User: The target is the transcriptional repressor SdpR: MGDVFKALADPTRRAILDELTDRDGQTLFEICGRLIARHGLGSSRQAISQHLEVLAQAGLVETRRDGRYKFHYINTEPLEPIVERWLRTPDWNTPEKDTGGSGDQNEEGATT

The starting antibody Fv, with its heavy chain (HC) and light chain (LC) each numbered sequentially, is: VH: QVQLQESGPGLVKPSETLSLTCTVSGFPVSLSNYHWVRQAPGKGLEWLGVIEPSGSADYNTPFTSRLTISVDTSKNQFSLKLSSVTAADTAVYYCARQLKSYFLHWGQGTLVTVSS VL: EIVLTQSPDFQSVTPKEKVTITCRASQSIDGTLHWYQQKPDQSPKLLIKHASILQSGIPSRFSGSGSGTDFTLTINSLEAEDAATYYCQQNYQRPATFGQGTKLEIK

A model of the two together, with the target as the first chain:
């Protein structure tokens, strides 16, 4: 299980995620072309493929095969805890909808 | 974890306004697209509309004259108002959070009955 | 508006059989087709995204395929808990639309 924070630490991997955010479902060839054209990153296809594997191990990229092509999709689910942990405002996580039995949600995730 | 919960009156009289609120926890209402989808008893799913992070809303064509979707960021809620309801508006109403182009998180649904 | 047409509308199925449900889009949506399961009195649950990517926590007996206009949901070796209504959905282009649903029952 790959570490999301480790996967995000590399600027090329962040650029890959930026390009998949702009247009999801790309082949390795398309990703490489957009990295050159839009980011000035001329990394080899092998290097980009290794970056995609690191992102996949962290759950941030998923793939679909259609014939001989492999399409890469960004998956942002692993990023959602970061928002709750460090980007919450005091009142947008207020009260657990008064479900009665859910009152003890005092998870320590909001502390540093 | 993201959770959505619909609330509002379960019974609305014909010609009145149906008003529902979706309370979002675990993610800011201002950082995703949020949707309303309904399901008449025994029928399929019908998309009503969406509110975007900008506060801009977009509505399915049959509802453009009757439907308003709005957001209250201070309460982390978004809401639906459907005016001039008839028995045809009786349905279970769901709120849903969009991730990419699919609906990943759904509320439990709330039945609204339109009846005299 | 993109119309999604599912087939069949209803199917009664014996456990352990293979089930195939189709969804046809009225125009190309590339791979942007998603499948949901809805059990009675429950919210829809995402099964498959982007035509063939299995959502986390969904059993591997579920699979999806297709691109363009023709899509398929397959359940290999049906289980009793798979009795539900299945919907395809697109949000490639607004308005977002769903197929009319396919109800599966267990014999």
């Amino acid at each position: 299980m790959g570490d999301v924070f480790k996967a995000l630490a590399d600027p090329t991997r962040r650029a890959i995620l930026d390009e998949l955010t702009d247009r999801d479902g790309q082949t390795l060839f398309e990703i490489c072309g957009r990295l050159i054209a839009r980011h000035g990153l001329g990394s080899s296809r092998q290097a980009i493929s290794q970056h995609l594997e690191v992102l996949a191990q962290a759950g941030l990229v998923e793939t679909r095969r259609d014939g001989r092509y492999k399409f890469h999709y960004i998956n942002t689910e692993p990023l959602e805890p970061i928002v709750e942990r460090w980007l919450r405002t005091p009142d947008w996580n207020t009260p657990e909808k008064d479900t009665g039995g859910s009152g003890d949600q005092n998870e320590e995730g909001a502390t540093t | 974890q993201v959770q959505l919960q619909e609330s509002g009156p379960g019974l609305v009289k014909p010609s009145e306004t149906l008003s529902l609120t979706c309370t979002v926890s675990g993610f800011p209402v201002s950082l995703s697209n949020y949707h309303w989808v309904r399901q008449a008893p025994g029928k399929g799913l019908e998309w009503l509309g969406v509110i975007e992070p900008s506060g801009s809303a977009d509505y399915n064509t049959p509802f453009t004259s009757r439907l308003t979707i709005s957001v209250d960021t201070s309460k982390n809620q978004f809401s639906l108002k459907l005016s001039s309801v008839t028995a045809a508006d009786t349905a279970v109403y769901y709120c849903a959070r969009q991730l990419k182009s699919y609906f990943l998180h759904w509320g439990q649904g709330t039945l609204v009955t339109v009846s005299s | 508006e993109i119309v999604l047409t599912q087939s069949p509308d209803f199917q009664s199925v014996t456990p352990k059989e293979k089930v195939t449900i189709t969804c046809r889009a009225s125009q190309s949506i590339d791979g942007t087709l998603h499948w949901y399961q809805q059990k009675p009195d429950q919210s829809p649950k995402l099964l498959i995204k982007h035509a063939s990517i299995l959502q986390s926590g969904i059993p591997s007996r579920f699979s999806g395929s297709g691109s363009g206009t023709d899509f398929t949901l397959t359940i290999n070796s049906l289980e009793a808990e798979d009795a539900a209504t299945y919907y395809c959905q697109q949000n490639y282009q607004r308005p977002a639309t769903f197929g009319q649903g396919t109800k599966l029952e267990i014999k």

All structures and binding effects here are predictions, and experiments might show something different.

LC I53, in CDR-L2, rests against target E62, T63, R64 and Y73. What does LC I53K do?

Advisor: Computed binding goes down sharply, so the starting design remains the template. The mutant has no reliable pose from which to read new contacts. Isoleucine probably fits the nonpolar parts of these target residues, whereas lysine would bring a positive charge close to R64.

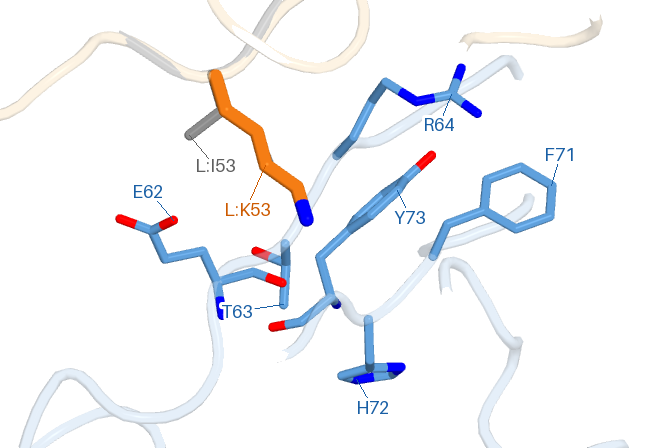
LC I53K laid onto the earlier pose near target E62, T63, R64 and Y73, with the old side chain gray, the new one orange and target residues blue. Each close-up shows one of several predicted models, with close polar atoms joined by dashes; some don't hold up in repeat predictions, and the text doesn't count them.

User: LC G31, in CDR-L1, only grazes target R64. How does LC G31A fare?

Advisor: The modelled interface improves, and this mutant becomes the template. Alanine sits against target R64, where its methyl group likely fills a small gap. It may also make the loop less flexible.

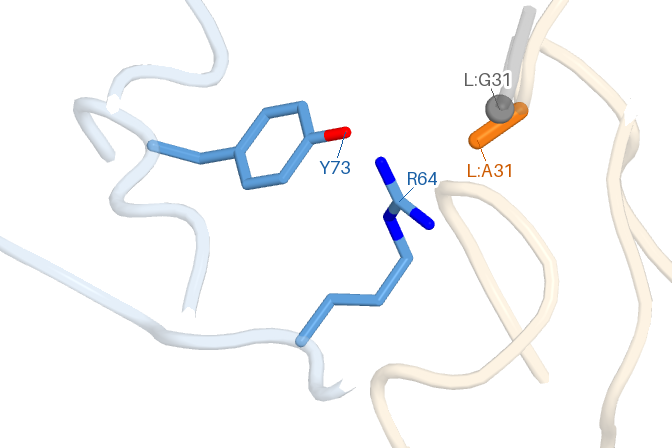
LC G31A beside target R64 and Y73.

User: With LC A31 now touching target R64, what about LC A31S?

Advisor: Computed binding goes down, and alanine stays. Serine keeps the R64 contact and hydrogen-bonds to target Y73, while HC K100 gains a bond to the backbone of target I74. However, HC P28 and N76 leave target W92, and LC S67 loses its hydrogen bond to target D66. Those losses may outweigh the gains.

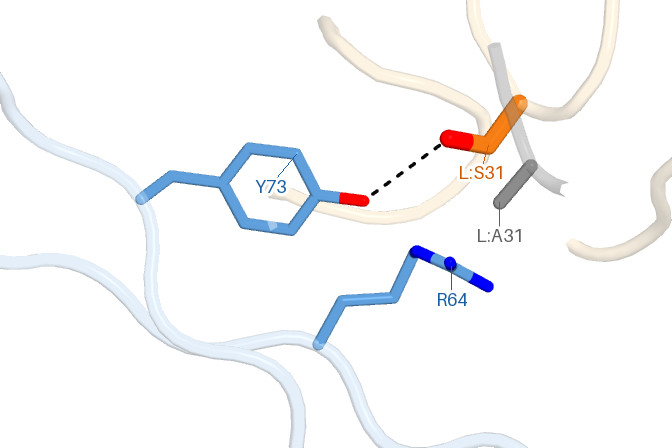
LC A31S with target R64 and Y73.

User: And LC A31Y, replacing the same methyl group next to target R64?

Advisor: The modelled interface deteriorates badly, so the template is unchanged. Tyrosine touches R64 and hydrogen-bonds to target D66, but the binder shifts, again losing those W92 contacts and the LC S67 bond. The ring seems too bulky for the original arrangement.

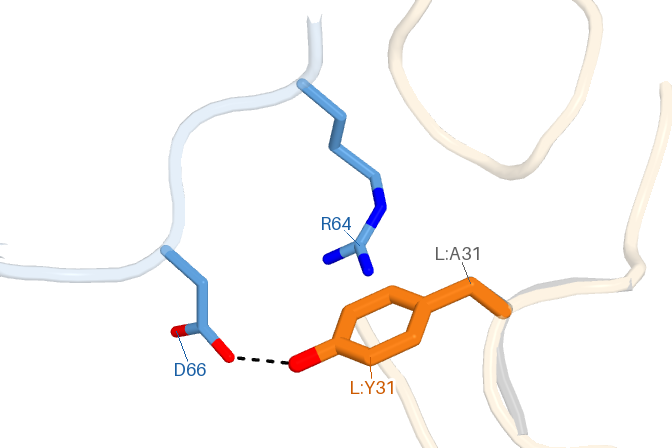
LC A31Y near target R64 and D66, with the old binder laid onto the new pose.

User: HC P28, in CDR-H1, lies against target V83 and W92. What follows from HC P28S?

Advisor: Computed binding goes down, and proline is kept. Serine makes no lasting contact, the pose moves, and HC N76 also loses target W92. Proline's rigid, nonpolar ring probably suits this hydrophobic patch better than a small polar group.

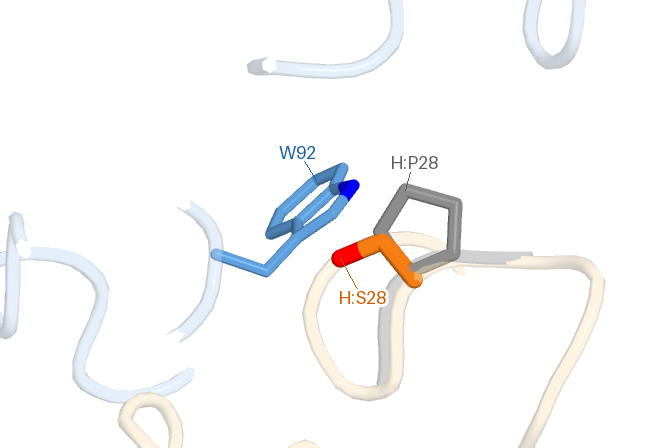
HC P28S near target W92, with the old binder laid onto the new pose.

User: In that loop, HC G26 brushes target E84, W92 and N93, while HC N33 has no stable contact. What does HC G26H/N33S give?

Advisor: Computed binding goes up, and both replacements enter the template. Histidine lies against target E84 and hydrogen-bonds to it, while its backbone bonds to that of target W92. HC S33 has no stable contact either. Histidine is thus the likelier contributor, though this mutant cannot separate the two.

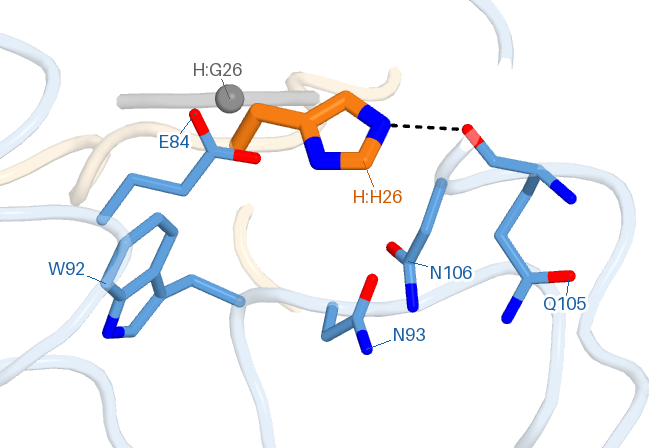
HC G26H among target E84, W92 and N93.

User: LC A31 touches target R64, and LC Q55, in CDR-L2, hydrogen-bonds to target E77. How about LC A31Q/Q55Y?

Advisor: The modelled interface deteriorates greatly, and neither replacement is kept. Both new residues retain their partners, with tyrosine also leaning on E77. Yet the binder moves, parting LC H50 from target Y73 and LC I53 from target T63 and R64. Extra bulk at either position could be displacing CDR-L2.

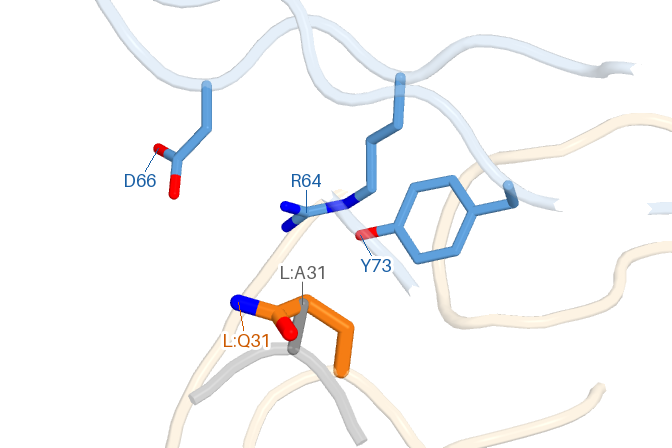
LC A31Q with target R64, D66 and Y73.

User: HC H26 bonds to target E84 and W92, and LC R94, in CDR-L3, has no consistent target partner. What happens with HC H26G plus LC R94L?

Advisor: Computed binding goes down, so the template holds. Glycine only skims E84, leucine finds no partner, and the pose changes. This fits a useful role for the histidine, although an indirect effect of LC R94L remains possible.

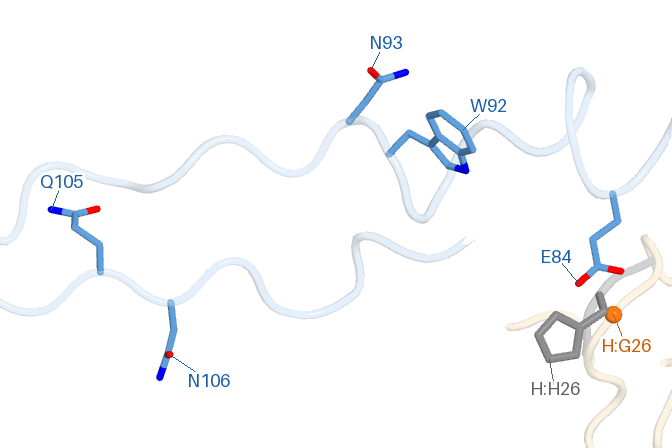
HC H26G near target E84, W92 and N93.

User: LC S52, in CDR-L2, makes slight contact with target R64 and R65. What is the effect of LC S52Y?

Advisor: Computed binding goes down steeply, and serine stays. Tyrosine lies along target R64, R65 and D66 and hydrogen-bonds to D66, while HC K100 gains a bond to the backbone of target I74. These added contacts do not explain the drop; strain or the cost of burying charged groups might.

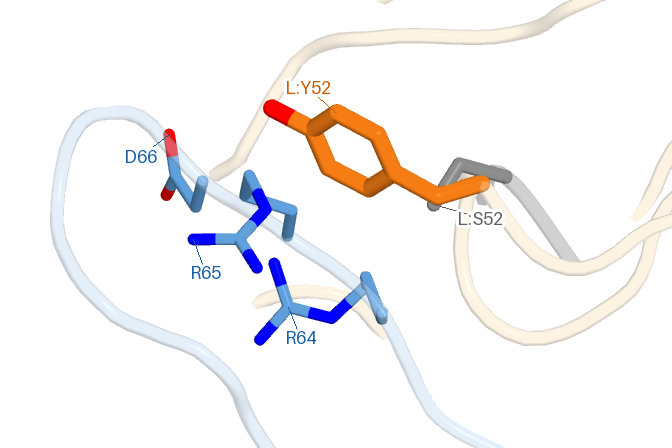
LC S52Y beside target R64, R65 and D66.

User: Returning to HC H26 and its bonds to target E84 and W92, what about HC H26Y?

Advisor: The modelled interface is about as good as before, and the template keeps histidine. Tyrosine rests against target E84 and N93 without either hydrogen bond. A ring covering E84 may therefore matter more than those particular bonds.

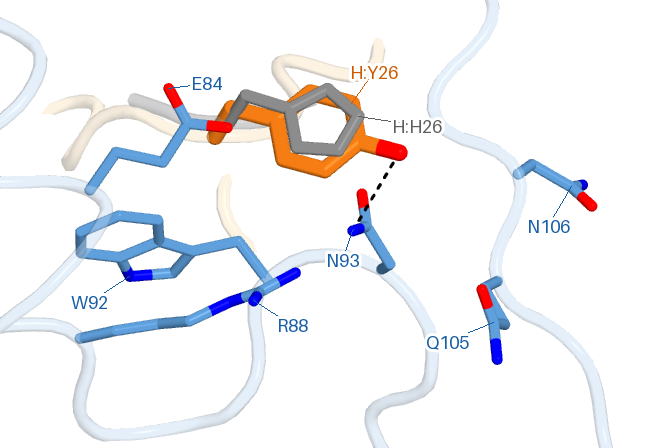
HC H26Y among target E84, R88, W92 and N93.

User: HC K100, in CDR-H3, touches target D24 and forms a salt bridge with it. What does HC K100H do?

Advisor: The modelled interface improves, making this mutant the template. Histidine gives up D24 and settles against target I74, N75 and T76. It hydrogen-bonds to the backbones of I74 and T76 and to the T76 side chain. A compact ring that can donate and accept hydrogen bonds probably gains more here than a flexible lysine does from its salt bridge.

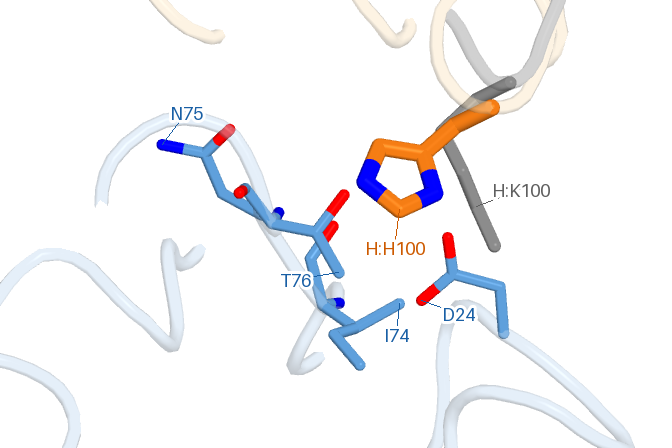
HC K100H with target D24, I74, N75 and T76.

User: LC A51, in CDR-L2, scarcely reaches target R64. How does LC A51L compare?

Advisor: Computed binding is essentially level, so alanine remains. Leucine makes no persistent contact, and LC S67 loses its bond to target D66. The larger side chain appears to offer the target nothing.

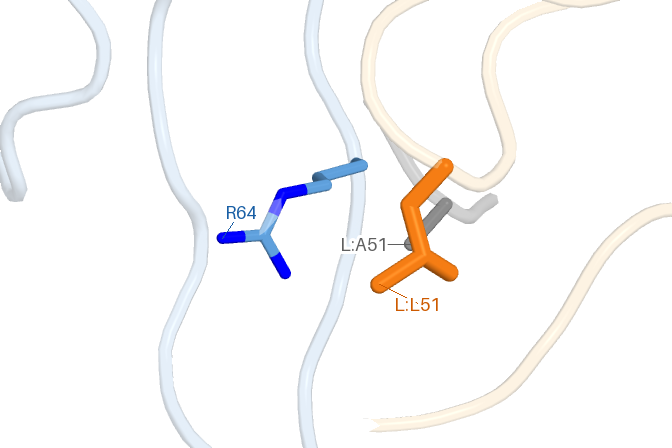
LC A51L near target R64.

User: LC A31 meets target R64, and LC H50 rests against target Y73. What about LC A31Y/H50T?

Advisor: The modelled interface deteriorates, and the pair is dropped. Both contacts survive, and tyrosine hydrogen-bonds to target D66 while LC S67 loses that bond. The same exchange occurs with LC A31Y alone, which makes tyrosine the suspect, but threonine's share is unknown.

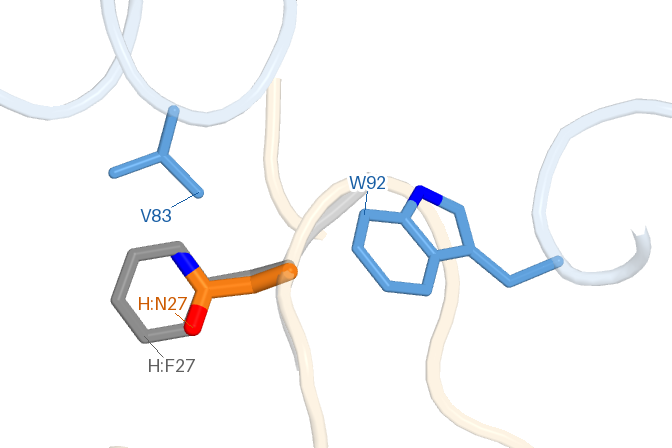
LC A31Y/H50T with target R64, D66 and Y73.

User: What should be compared with the template for HC F27N, given that HC F27 lies against target E80 and V83?

Advisor: Against that same template, computed binding hardly changes, and phenylalanine stays. Asparagine only brushes target V83 and W92, while the backbone of HC Q1 gains a hydrogen bond to target E84, which may offset the lost ring contacts.

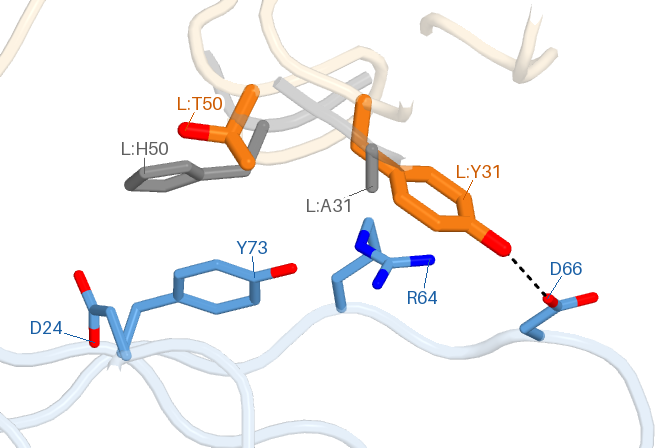
HC F27N near target V83 and W92, with the old binder laid onto the new pose.

User: What does LC H50W do, where histidine touches target Y73?

Advisor: Computed binding holds steady, and the template retains histidine. Tryptophan also lies against Y73, suggesting that there is room for a larger ring but little to gain from it.

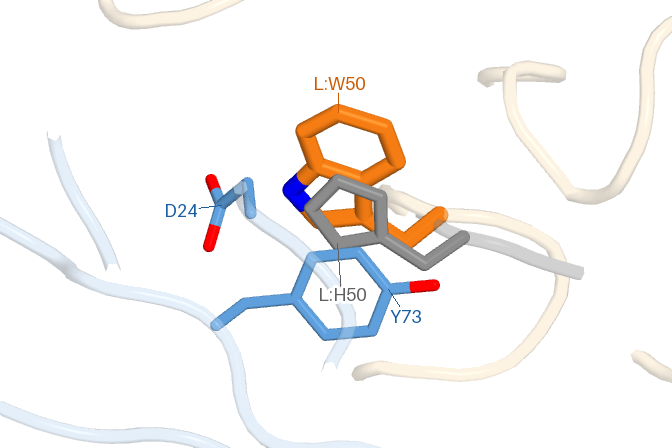
LC H50W near target D24 and Y73.

User: HC F27 contacts target E80 and V83, and the framework residue LC K49 forms a salt bridge with target E62. How does HC F27M plus LC K49Y fare?

Advisor: The modelled interface deteriorates severely, and neither replacement is kept. Methionine preserves both contacts, and the HC Q1 backbone gains a bond to target E84, but tyrosine only grazes target E62 and N75. The lost salt bridge is the likelier cause, although no mutant isolates it.

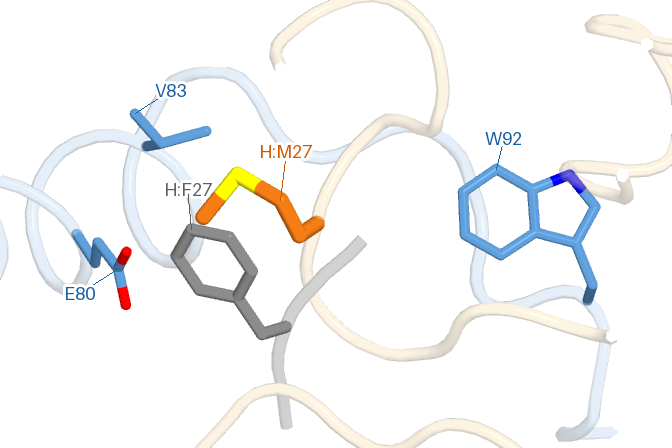
HC F27M with target E80, V83 and W92.

User: Which design is best overall, and what does this target want from a binder?

Advisor: The best carries HC G26H/N33S/K100H and LC G31A, with computed binding far above that of the start: VH: QVQLQESGPGLVKPSETLSLTCTVSHFPVSLSSYHWVRQAPGKGLEWLGVIEPSGSADYNTPFTSRLTISVDTSKNQFSLKLSSVTAADTAVYYCARQLHSYFLHWGQGTLVTVSS VL: EIVLTQSPDFQSVTPKEKVTITCRASQSIDATLHWYQQKPDQSPKLLIKHASILQSGIPSRFSGSGSGTDFTLTINSLEAEDAATYYCQQNYQRPATFGQGTKLEIK

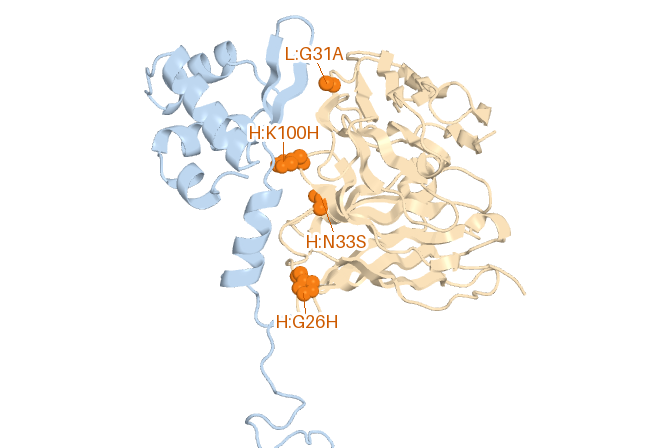
The whole final complex, with the target pale blue, the binder pale orange and side chains that differ from the start as orange spheres.

On the heavy chain, the predictions favor histidine at position 100 against target I74 to T76, histidine or tyrosine at 26 beside target E84, and proline at 28 against target V83 and W92. HC R97 pairs with target E80, and HC L99 and L104 touch target E77, though no mutant tests them.

On the light chain, they favor a small, nonpolar alanine at 31 beside target R64, isoleucine at 53 against target E62 to R64 and Y73, a small residue at 52, and probably a positive charge at 49 facing target E62. HC 27, LC 50 and LC 51 tolerate some change.

The predictions argue against lysine at LC 53, serine at HC 28 or LC 31, and bulky rings at LC 31 or 52, even when these add a hydrogen bond.